Q: The target is a Barstar (barnase inhibitor) domain-containing protein from Sphingomonadales: MKIIELDASRWSTALDFHDALLAGLGAPDWHGVSVDAFIDSIIYGNINSIEPPYKIAVTGLDKASNAAFDTLAVTFAYLAKAGADAYFQGNHAWLEVRHIREPDLCIF

The starting antibody Fv, numbered sequentially along each chain, is: VH: EVQLVESGGGVVQPGGSLRLSCAASGFIVRFFAMHWVRQAPGKGLEWVSVIGFGGSTTYYADSVKGRFSISRDDSKNSLYLQMNSLRTEDTALYYCAKLGVWWIESTRKFGFGLDVWGQGTTVTVSS VL: QSVLTQPPSASGTPGQRVTISCSGSSSIFGNVGINWYQQLPGTAPKLLIYSDNQRPSGVPDRFSGSKSGTSASLAISGLQSEDEADYYCAANEGFDVTVFGGGTKLTVL

Backbone model:
């Protein structure tokens, strides 16, 4: 399983989180800046260079700004509802994506 | 500092229209679910509408469905409520609110709640 | 008529413990978190409790929440005069719909 490591210790903005996640996934330049865009690229796939199975491992969350942390938390919560496995412990967070998913009838 | 500021309230006759605005600062609106909640004079809180992340999903209370439309403008970091076919029972103070998200260690689940509210903007529908 | 039922009023004296109840159908309470909001006179609501018993940062620990069966409770210990406010329970299903109770006016005597 591929592991994508992100260091949150210097994230001062929500966009710092967003940009780090995009870079870790090998996202294209046209990738949108929204949770919906991440649902498309992470859950439904066929967009980013990195494809499942992989795990995103985030460290240093105690040093991140509130804006970056809150944006990560809401993004991971949505991805978990959409089929990924998310959890937090201490200053760490993880998102595990085992496979891409067919679209279903029930979407946010 | 995280802040929400509503505007656009006023006095209209029944059947009229108004557009409410909610300007956000300290966070990026498109990453969060955003809600409208209203409170008629001397009454309790009534949920009105939500727009989900990215704006692709909207829900409305039955009392406003078909008459109200929630939207956002990402370039202005703002939320809107278009209110058409207004009725006297729509008279209320209208709040916008942000949905907060937390991890709950004891249950290993996310929790949710409206953690930031604006001051509200008043809508009066009367002849 | 609210889907969530609260008593319309409650009262206590400074230093006492007061509870405010919230009840609903088993279909509502089974799979949702119950939130509590405080509304001081002339102000916007403030989140006190989310997911039954969790306190956001900045909320004193004398406010506590619980849920059992089809009933939820907000408890306020060490009652203070500034706790005089309206209190609303709310059912929250993830990111989507929020349903509010009718509210309870708390008077500090």
């Amino acid at each position: 399983m591929k592991i994508i490591e992100l260091d949150a210790s210097r994230w001062s903005t929500a966009l710092d989180f967003h940009d780090a996640l995009l870079a870790g996934l090998g996202a294209p330049d046209w990738h949108g800046v929204s949770v919906d865009a991440f649902i498309d690229s992470i859950i439904y796939g066929n967009i980013n260079s990195i494809e499942p199975p992989y795990k995103i491992a985030v460290t240093g969350l105690d040093k991140a700004s509130n804006a970056a942390f809150d944006t990560l938390a809401v993004t991971f919560a949505y991805l978990a509802k959409a089929g990924a496995d998310a959890y937090f412990q201490g200053n760490h967070a993880w998102l595990e994506v085992r496979h891409i998913r067919e679209p279903d009838l029930c979407i946010f | 500092e995280v802040q929400l500021v509503e505007s656009g309230g006023g006095v209209v006759q029944p059947g009229g229209s108004l557009r409410l605005s909610c300007a956000a600062s300290g966070f990026i609106v498109r990453f969060f679910a955003m809600h409208w909640v209203r409170q008629a004079p001397g009454k309790g809180l009534e949920w009105v509408s939500v727009i989900g992340f990215g704006g692709s999903t909207t829900y409305y209370a039955d009392s406003v469905k078909g008459r109200f439309s929630i939207s956002r403008d990402d370039s202005k970091n703002s939320l809107y409520l278009q209110m058409n076919s207004l009725r006297t029972e729509d008279t209320a103070l209208y709040y916008c609110a942000k949905l907060g998200v937390w991890w709950i260690e004891s249950t290993r689940k996310f929790g949710f709640g409206l953690d930031v509210w604006g001051q509200g903007t008043t809508v009066t529908v009367s002849s | 008529q609210s889907v969530l039922t609260q008593p319309p009023s409650a009262s206590g004296t400074p230093g006492q413990r007061v509870t405010i109840s919230c009840s609903g159908s088993s279909s509502i309470f089974g799979n949702v978190g119950i939130n509590w909001y405080q509304q001081l006179p002339g102000t916007a609501p403030k989140l006190l409790i989310y997911s039954d018993n969790q306190r956001p940062s900045g909320v004193p620990d004398r406010f506590s929440g619980s849920k059992s069966g089809t009933s939820a409770s907000l408890a306020i210990s060490g009652l203070q005069s500034e706790d005089e406010a309206d209190y609303y329970c709310a059912a929250n299903e993830g990111f989507d719909v929020t349903v509010f109770g009718g509210g309870t006016k708390l008077t500090v005597l």

A: All structures and effects on binding here are computed, not measured.

Q: What happens with heavy-chain G54Y and F110R?

A: Gly54 grazes target Asp36, while Phe110 rests against target Phe76, Ala77, Ala86 and Phe88. The candidate ranks far worse than the start, with no reliable pose. That hydrophobic patch probably suits a charge poorly, though either mutation could be responsible.

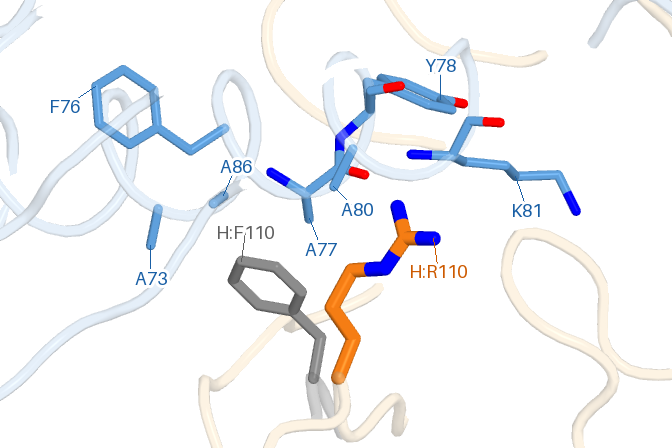
Heavy-chain F110R near target Phe76, Ala77 and Ala86, with the old side chain gray, the new one orange and target residues blue. Here and below, any dashes link polar atoms that lie close in one sampled model; a bond that most other predictions lack is treated as absent in the text.

Q: And heavy-chain G54K with V101F?

A: Gly54 borders target Asp36, and Val101 contacts target Val74. The pair is predicted to be strongly deleterious. No dependable structure emerges, so crowding by the larger side chains is only a guess.

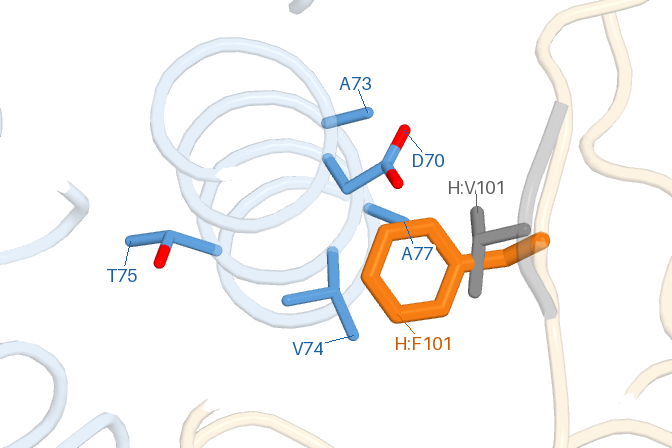
Heavy-chain V101F near target Ala73 and Val74.

Q: What about heavy-chain Y59W with light-chain F95M?

A: Tyr59 brushes target Ile107, and Phe95 lies against target Ala77, Tyr78 and Lys81. The change is predicted to be neutral, so the baseline stays. Trp59 finds no lasting contact, while Met95 keeps Tyr78, perhaps preserving enough hydrophobic packing.

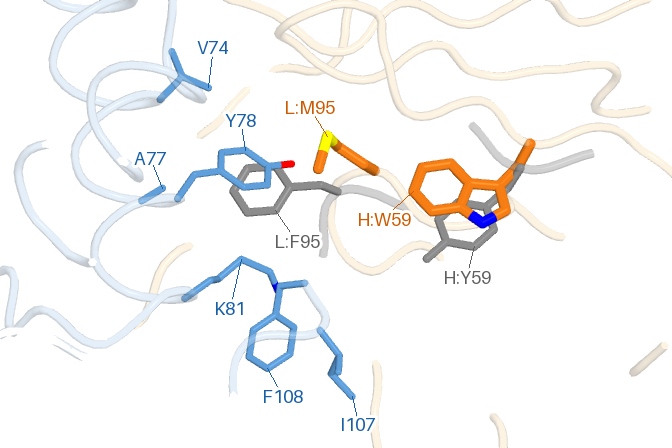
Light-chain F95M and heavy-chain Y59W with target Tyr78 and Ile107.

Q: How do heavy-chain S56G and W103Y fare?

A: Ser56 hydrogen-bonds to target Asp36. Trp103 covers target Ala86, Tyr87 and Phe88 and hydrogen-bonds to the Phe88 backbone. This candidate ranks better and becomes the baseline. Both bonds disappear, but Tyr103 retains Tyr87 and Phe88. Heavy-chain Phe53 trades target Val74 for Asp36 and Ile39. A smaller ring may suffice on the target's strand, and glycine may let its loop resettle, but their effects cannot be separated.

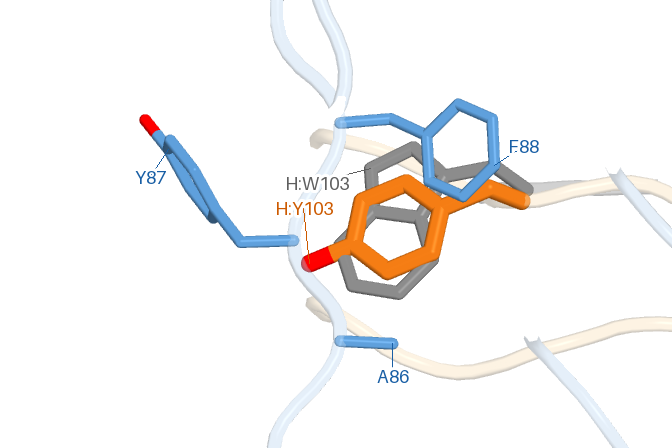
Heavy-chain W103Y beside target Ala86, Tyr87 and Phe88.

Q: What about heavy-chain R30G and F53P?

A: Arg30 touches target Ser34, and Phe53 meets target Val35, Asp36, Ile39 and Tyr78. Together the mutations are predicted to stabilize the complex, and both join the baseline. Gly30 only skims Ser34 and Val35, while Pro53 holds Val35 and Tyr78. The reduced contact does not explain the gain; a more suitable loop shape might.

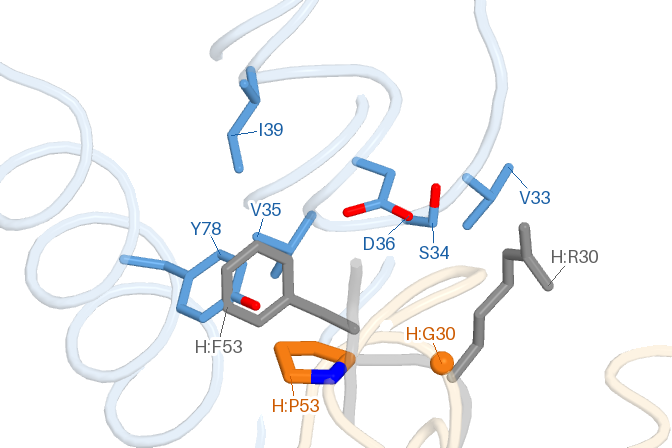
Heavy-chain F53P and R30G near target Ser34, Val35 and Tyr78.

Q: And heavy-chain I28T with G56D?

A: Ile28 nestles against target Ala14, Leu15 and Val33, and Gly56 grazes target Asp36. The candidate ranks far worse. Thr28 loses the hydrophobic patch, Asp56 puts a negative charge near Asp36, and heavy-chain Phe31 leaves target Val33, Ser34 and Val35. Lost packing and repulsion plausibly both contribute.

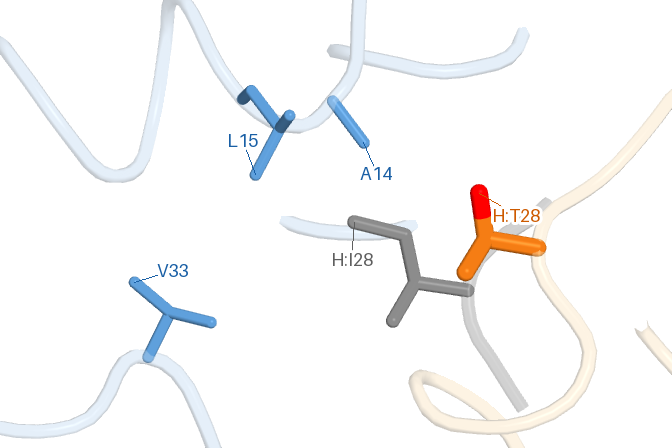
Heavy-chain I28T with target Ala14, Leu15 and Val33.

Q: What do heavy-chain P53E and Y103D do?

A: Pro53 contacts target Val35 and Tyr78, and Tyr103 contacts target Tyr87 and Phe88. The mutations are predicted to destabilize the complex greatly, leaving no trustworthy pose. Both bring carboxylates to largely nonpolar surfaces, where shedding water is probably costly.

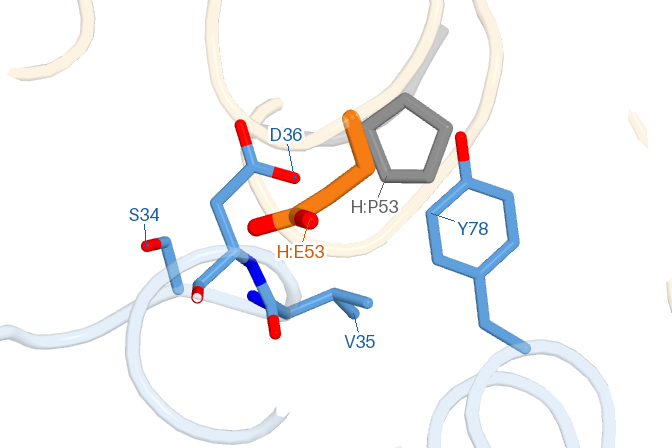
Heavy-chain P53E near target Val35, Asp36 and Tyr78.

Q: How about heavy-chain F32N with P53F?

A: Phe32 leans on target Asp70 and Val74, and Pro53 on target Val35 and Tyr78. This ranks far below the baseline. Asn32 scarcely reaches Val74, and the restored Phe53 meets target Tyr78 and Lys81. Losing ring 32 from the helix may hurt, as may giving up proline's rigidity.

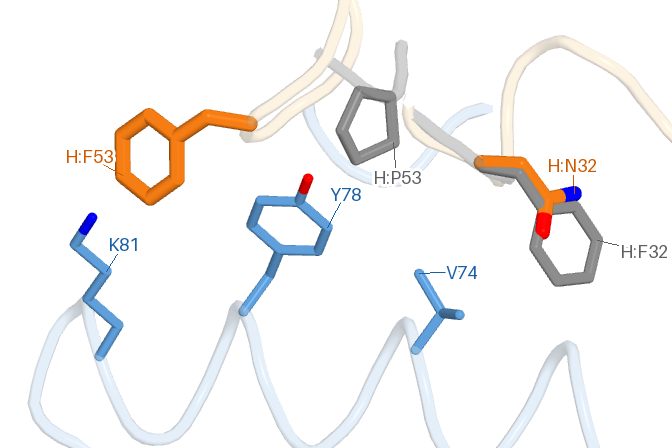
Heavy-chain P53F and F32N with target Val74, Tyr78 and Lys81.

Q: And heavy-chain F31Q with light-chain F95S?

A: Phe31 sits among target Val33, Ser34, Val35, Phe38 and Thr71, while Phe95 spans target Ala77, Tyr78 and Lys81. The pair is predicted to be deleterious. The binder shifts, Ser95 loses steady contact, and Gln31 hydrogen-bonds to target Thr71 and the Ala67 backbone. Those bonds apparently cannot replace the aromatic packing.

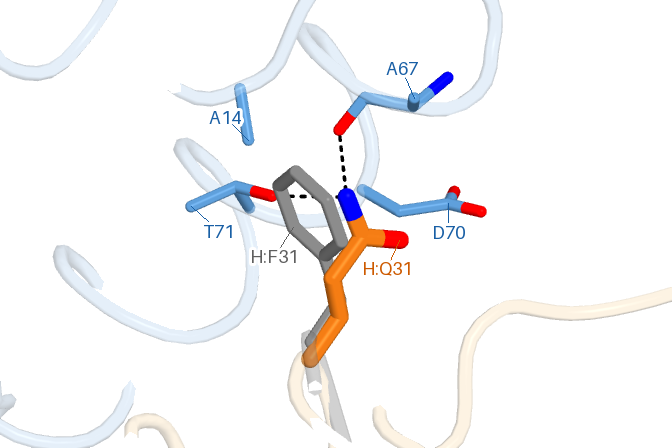
Heavy-chain F31Q near target Ala67 and Thr71.

Q: What follows from heavy-chain P53V and F110R?

A: Pro53 touches target Val35 and Tyr78, and Phe110 touches target Ala77, Ala86 and Phe88. The candidate ranks far worse and cannot be placed reliably. Arg110 is again suspect, though it never appears alone.

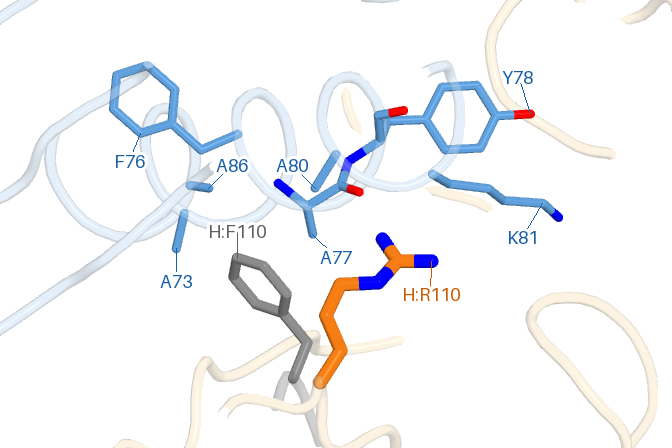
Heavy-chain F110R beside target Ala77, Ala80 and Ala86.

Q: What about heavy-chain I28V and light-chain F95Y?

A: Ile28 reaches target Ala14, Leu15 and Val33, and Phe95 reaches target Ala77, Tyr78 and Lys81. These mutations are predicted to destabilize the complex. Val28 makes no persistent contact, and Tyr95 keeps Tyr78 and Lys81 but loses Ala77. Valine may simply be too short.

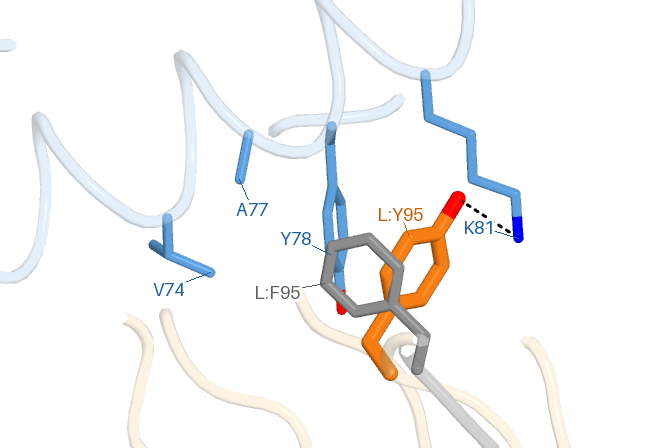
Light-chain F95Y with target Ala77, Tyr78 and Lys81.

Q: And heavy-chain I28F with P53R?

A: Ile28 rests on target Ala14, Leu15 and Val33, and Pro53 on target Val35 and Tyr78. The combination is predicted to be strongly deleterious. With no credible pose, excess bulk and buried charge remain only possible causes.

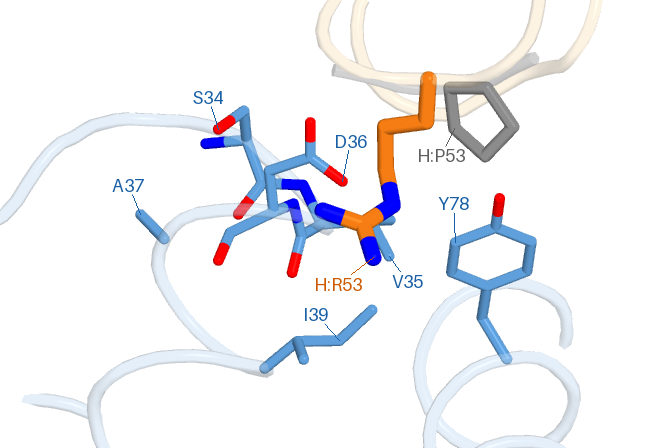
Heavy-chain P53R near target Val35, Asp36 and Tyr78.

Q: How do heavy-chain G54A and F110Y fare?

A: Gly54 skims target Ser34 and Asp36, while Phe110 contacts target Ala77, Ala86 and Phe88. The candidate ranks far worse. The binder moves, Ala54 brushes target Val35, Tyr110 keeps only Ala77, and heavy-chain Tyr103 and Arg108 lose target Tyr87. The hydroxyl may fit poorly, or the loop may need glycine at 54.

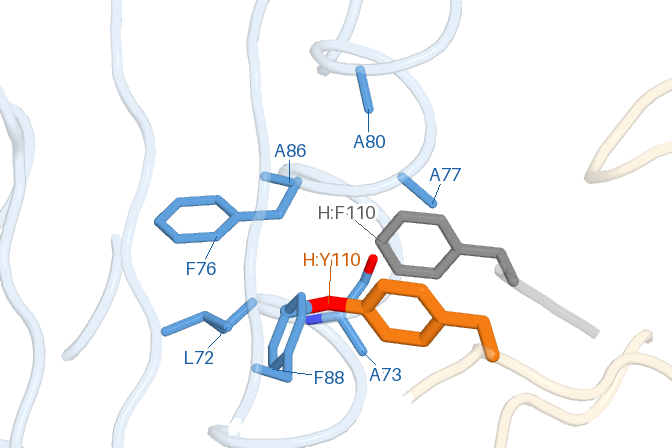
Heavy-chain F110Y with target Ala77, Ala86 and Phe88.

Q: What about heavy-chain F32N with light-chain I28N?

A: Phe32 lies on target Asp70 and Val74, whereas light-chain Ile28 has no stable target contact. This ranks worse. Asn28 likewise makes none, and Asn32 only grazes Val74. The missing ring is the likelier cause, and a new salt bridge from light-chain Asp96 to target Lys81 seems not to compensate.

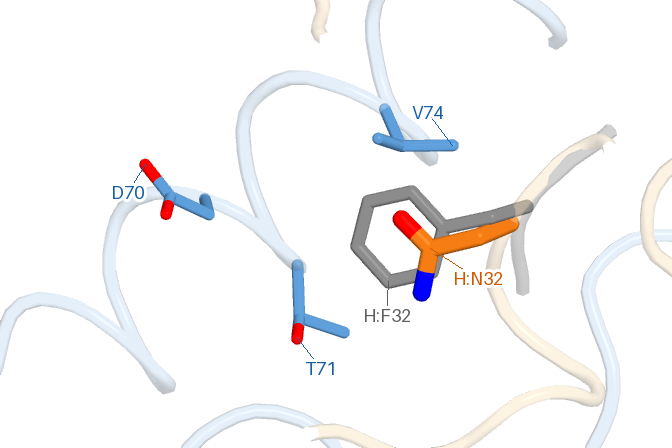
Heavy-chain F32N beside target Asp70, Thr71 and Val74.

Q: And heavy-chain P53V with V101Q?

A: Pro53 meets target Val35 and Tyr78, and Val101 meets target Val74. The pair is predicted to destabilize the complex severely, and no convincing pose results. Altered loop shape or a polar amide against Val74 could be responsible.

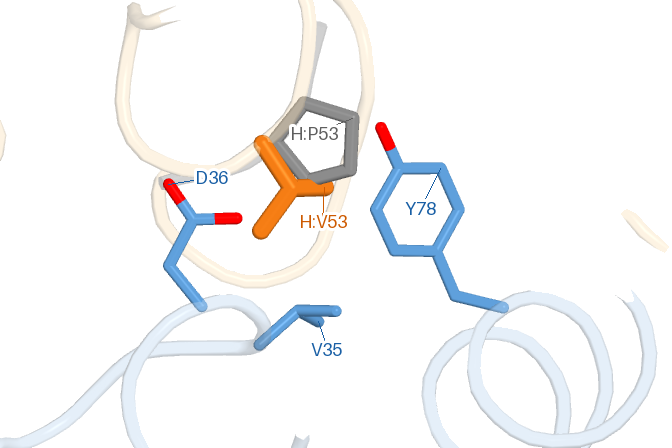
Heavy-chain P53V near target Val35, Asp36 and Tyr78.

Q: Which design is best overall?

A: The one carrying heavy-chain R30G, F53P, S56G and W103Y, which ranks far better than the start and has a confidently predicted interface: VH: EVQLVESGGGVVQPGGSLRLSCAASGFIVGFFAMHWVRQAPGKGLEWVSVIGPGGGTTYYADSVKGRFSISRDDSKNSLYLQMNSLRTEDTALYYCAKLGVWYIESTRKFGFGLDVWGQGTTVTVSS VL: QSVLTQPPSASGTPGQRVTISCSGSSSIFGNVGINWYQQLPGTAPKLLIYSDNQRPSGVPDRFSGSKSGTSASLAISGLQSEDEADYYCAANEGFDVTVFGGGTKLTVL

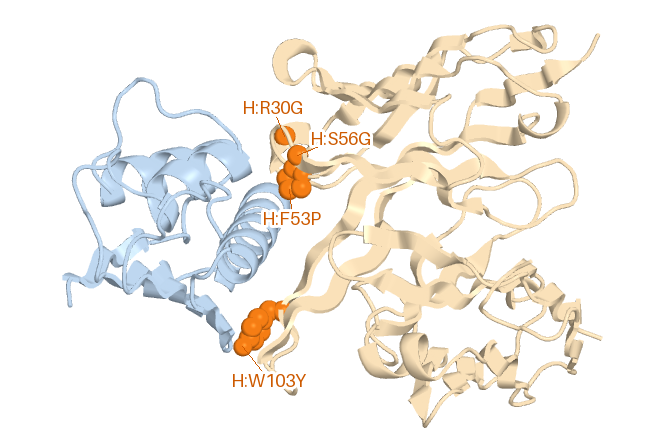
The final complex, with the target pale blue, the binder pale orange and side chains that differ from the start as orange spheres.

Q: What does this target want from a binder?

A: The predictions favor closely fitted hydrophobic contacts. On the heavy chain, that means isoleucine at 28 for target Ala14, Leu15 and Val33, phenylalanine at 31 around target Val35 and Phe38, and proline at 53 against target Val35 and Tyr78. Heavy-chain Phe32 and Val101 cover target Val74, while heavy-chain Tyr103 and Phe110 lay aromatic rings along the target strand from Ala86 to Phe88. Light-chain position 95 suits phenylalanine, or possibly methionine, against target Tyr78.

The predictions also favor glycine at heavy-chain 30, 54 and 56. They disfavor charged or small polar replacements at the hydrophobic contacts, added bulk at heavy-chain 54, and an acid beside target Asp36. Because the mutations come in pairs, each single-position preference remains an inference.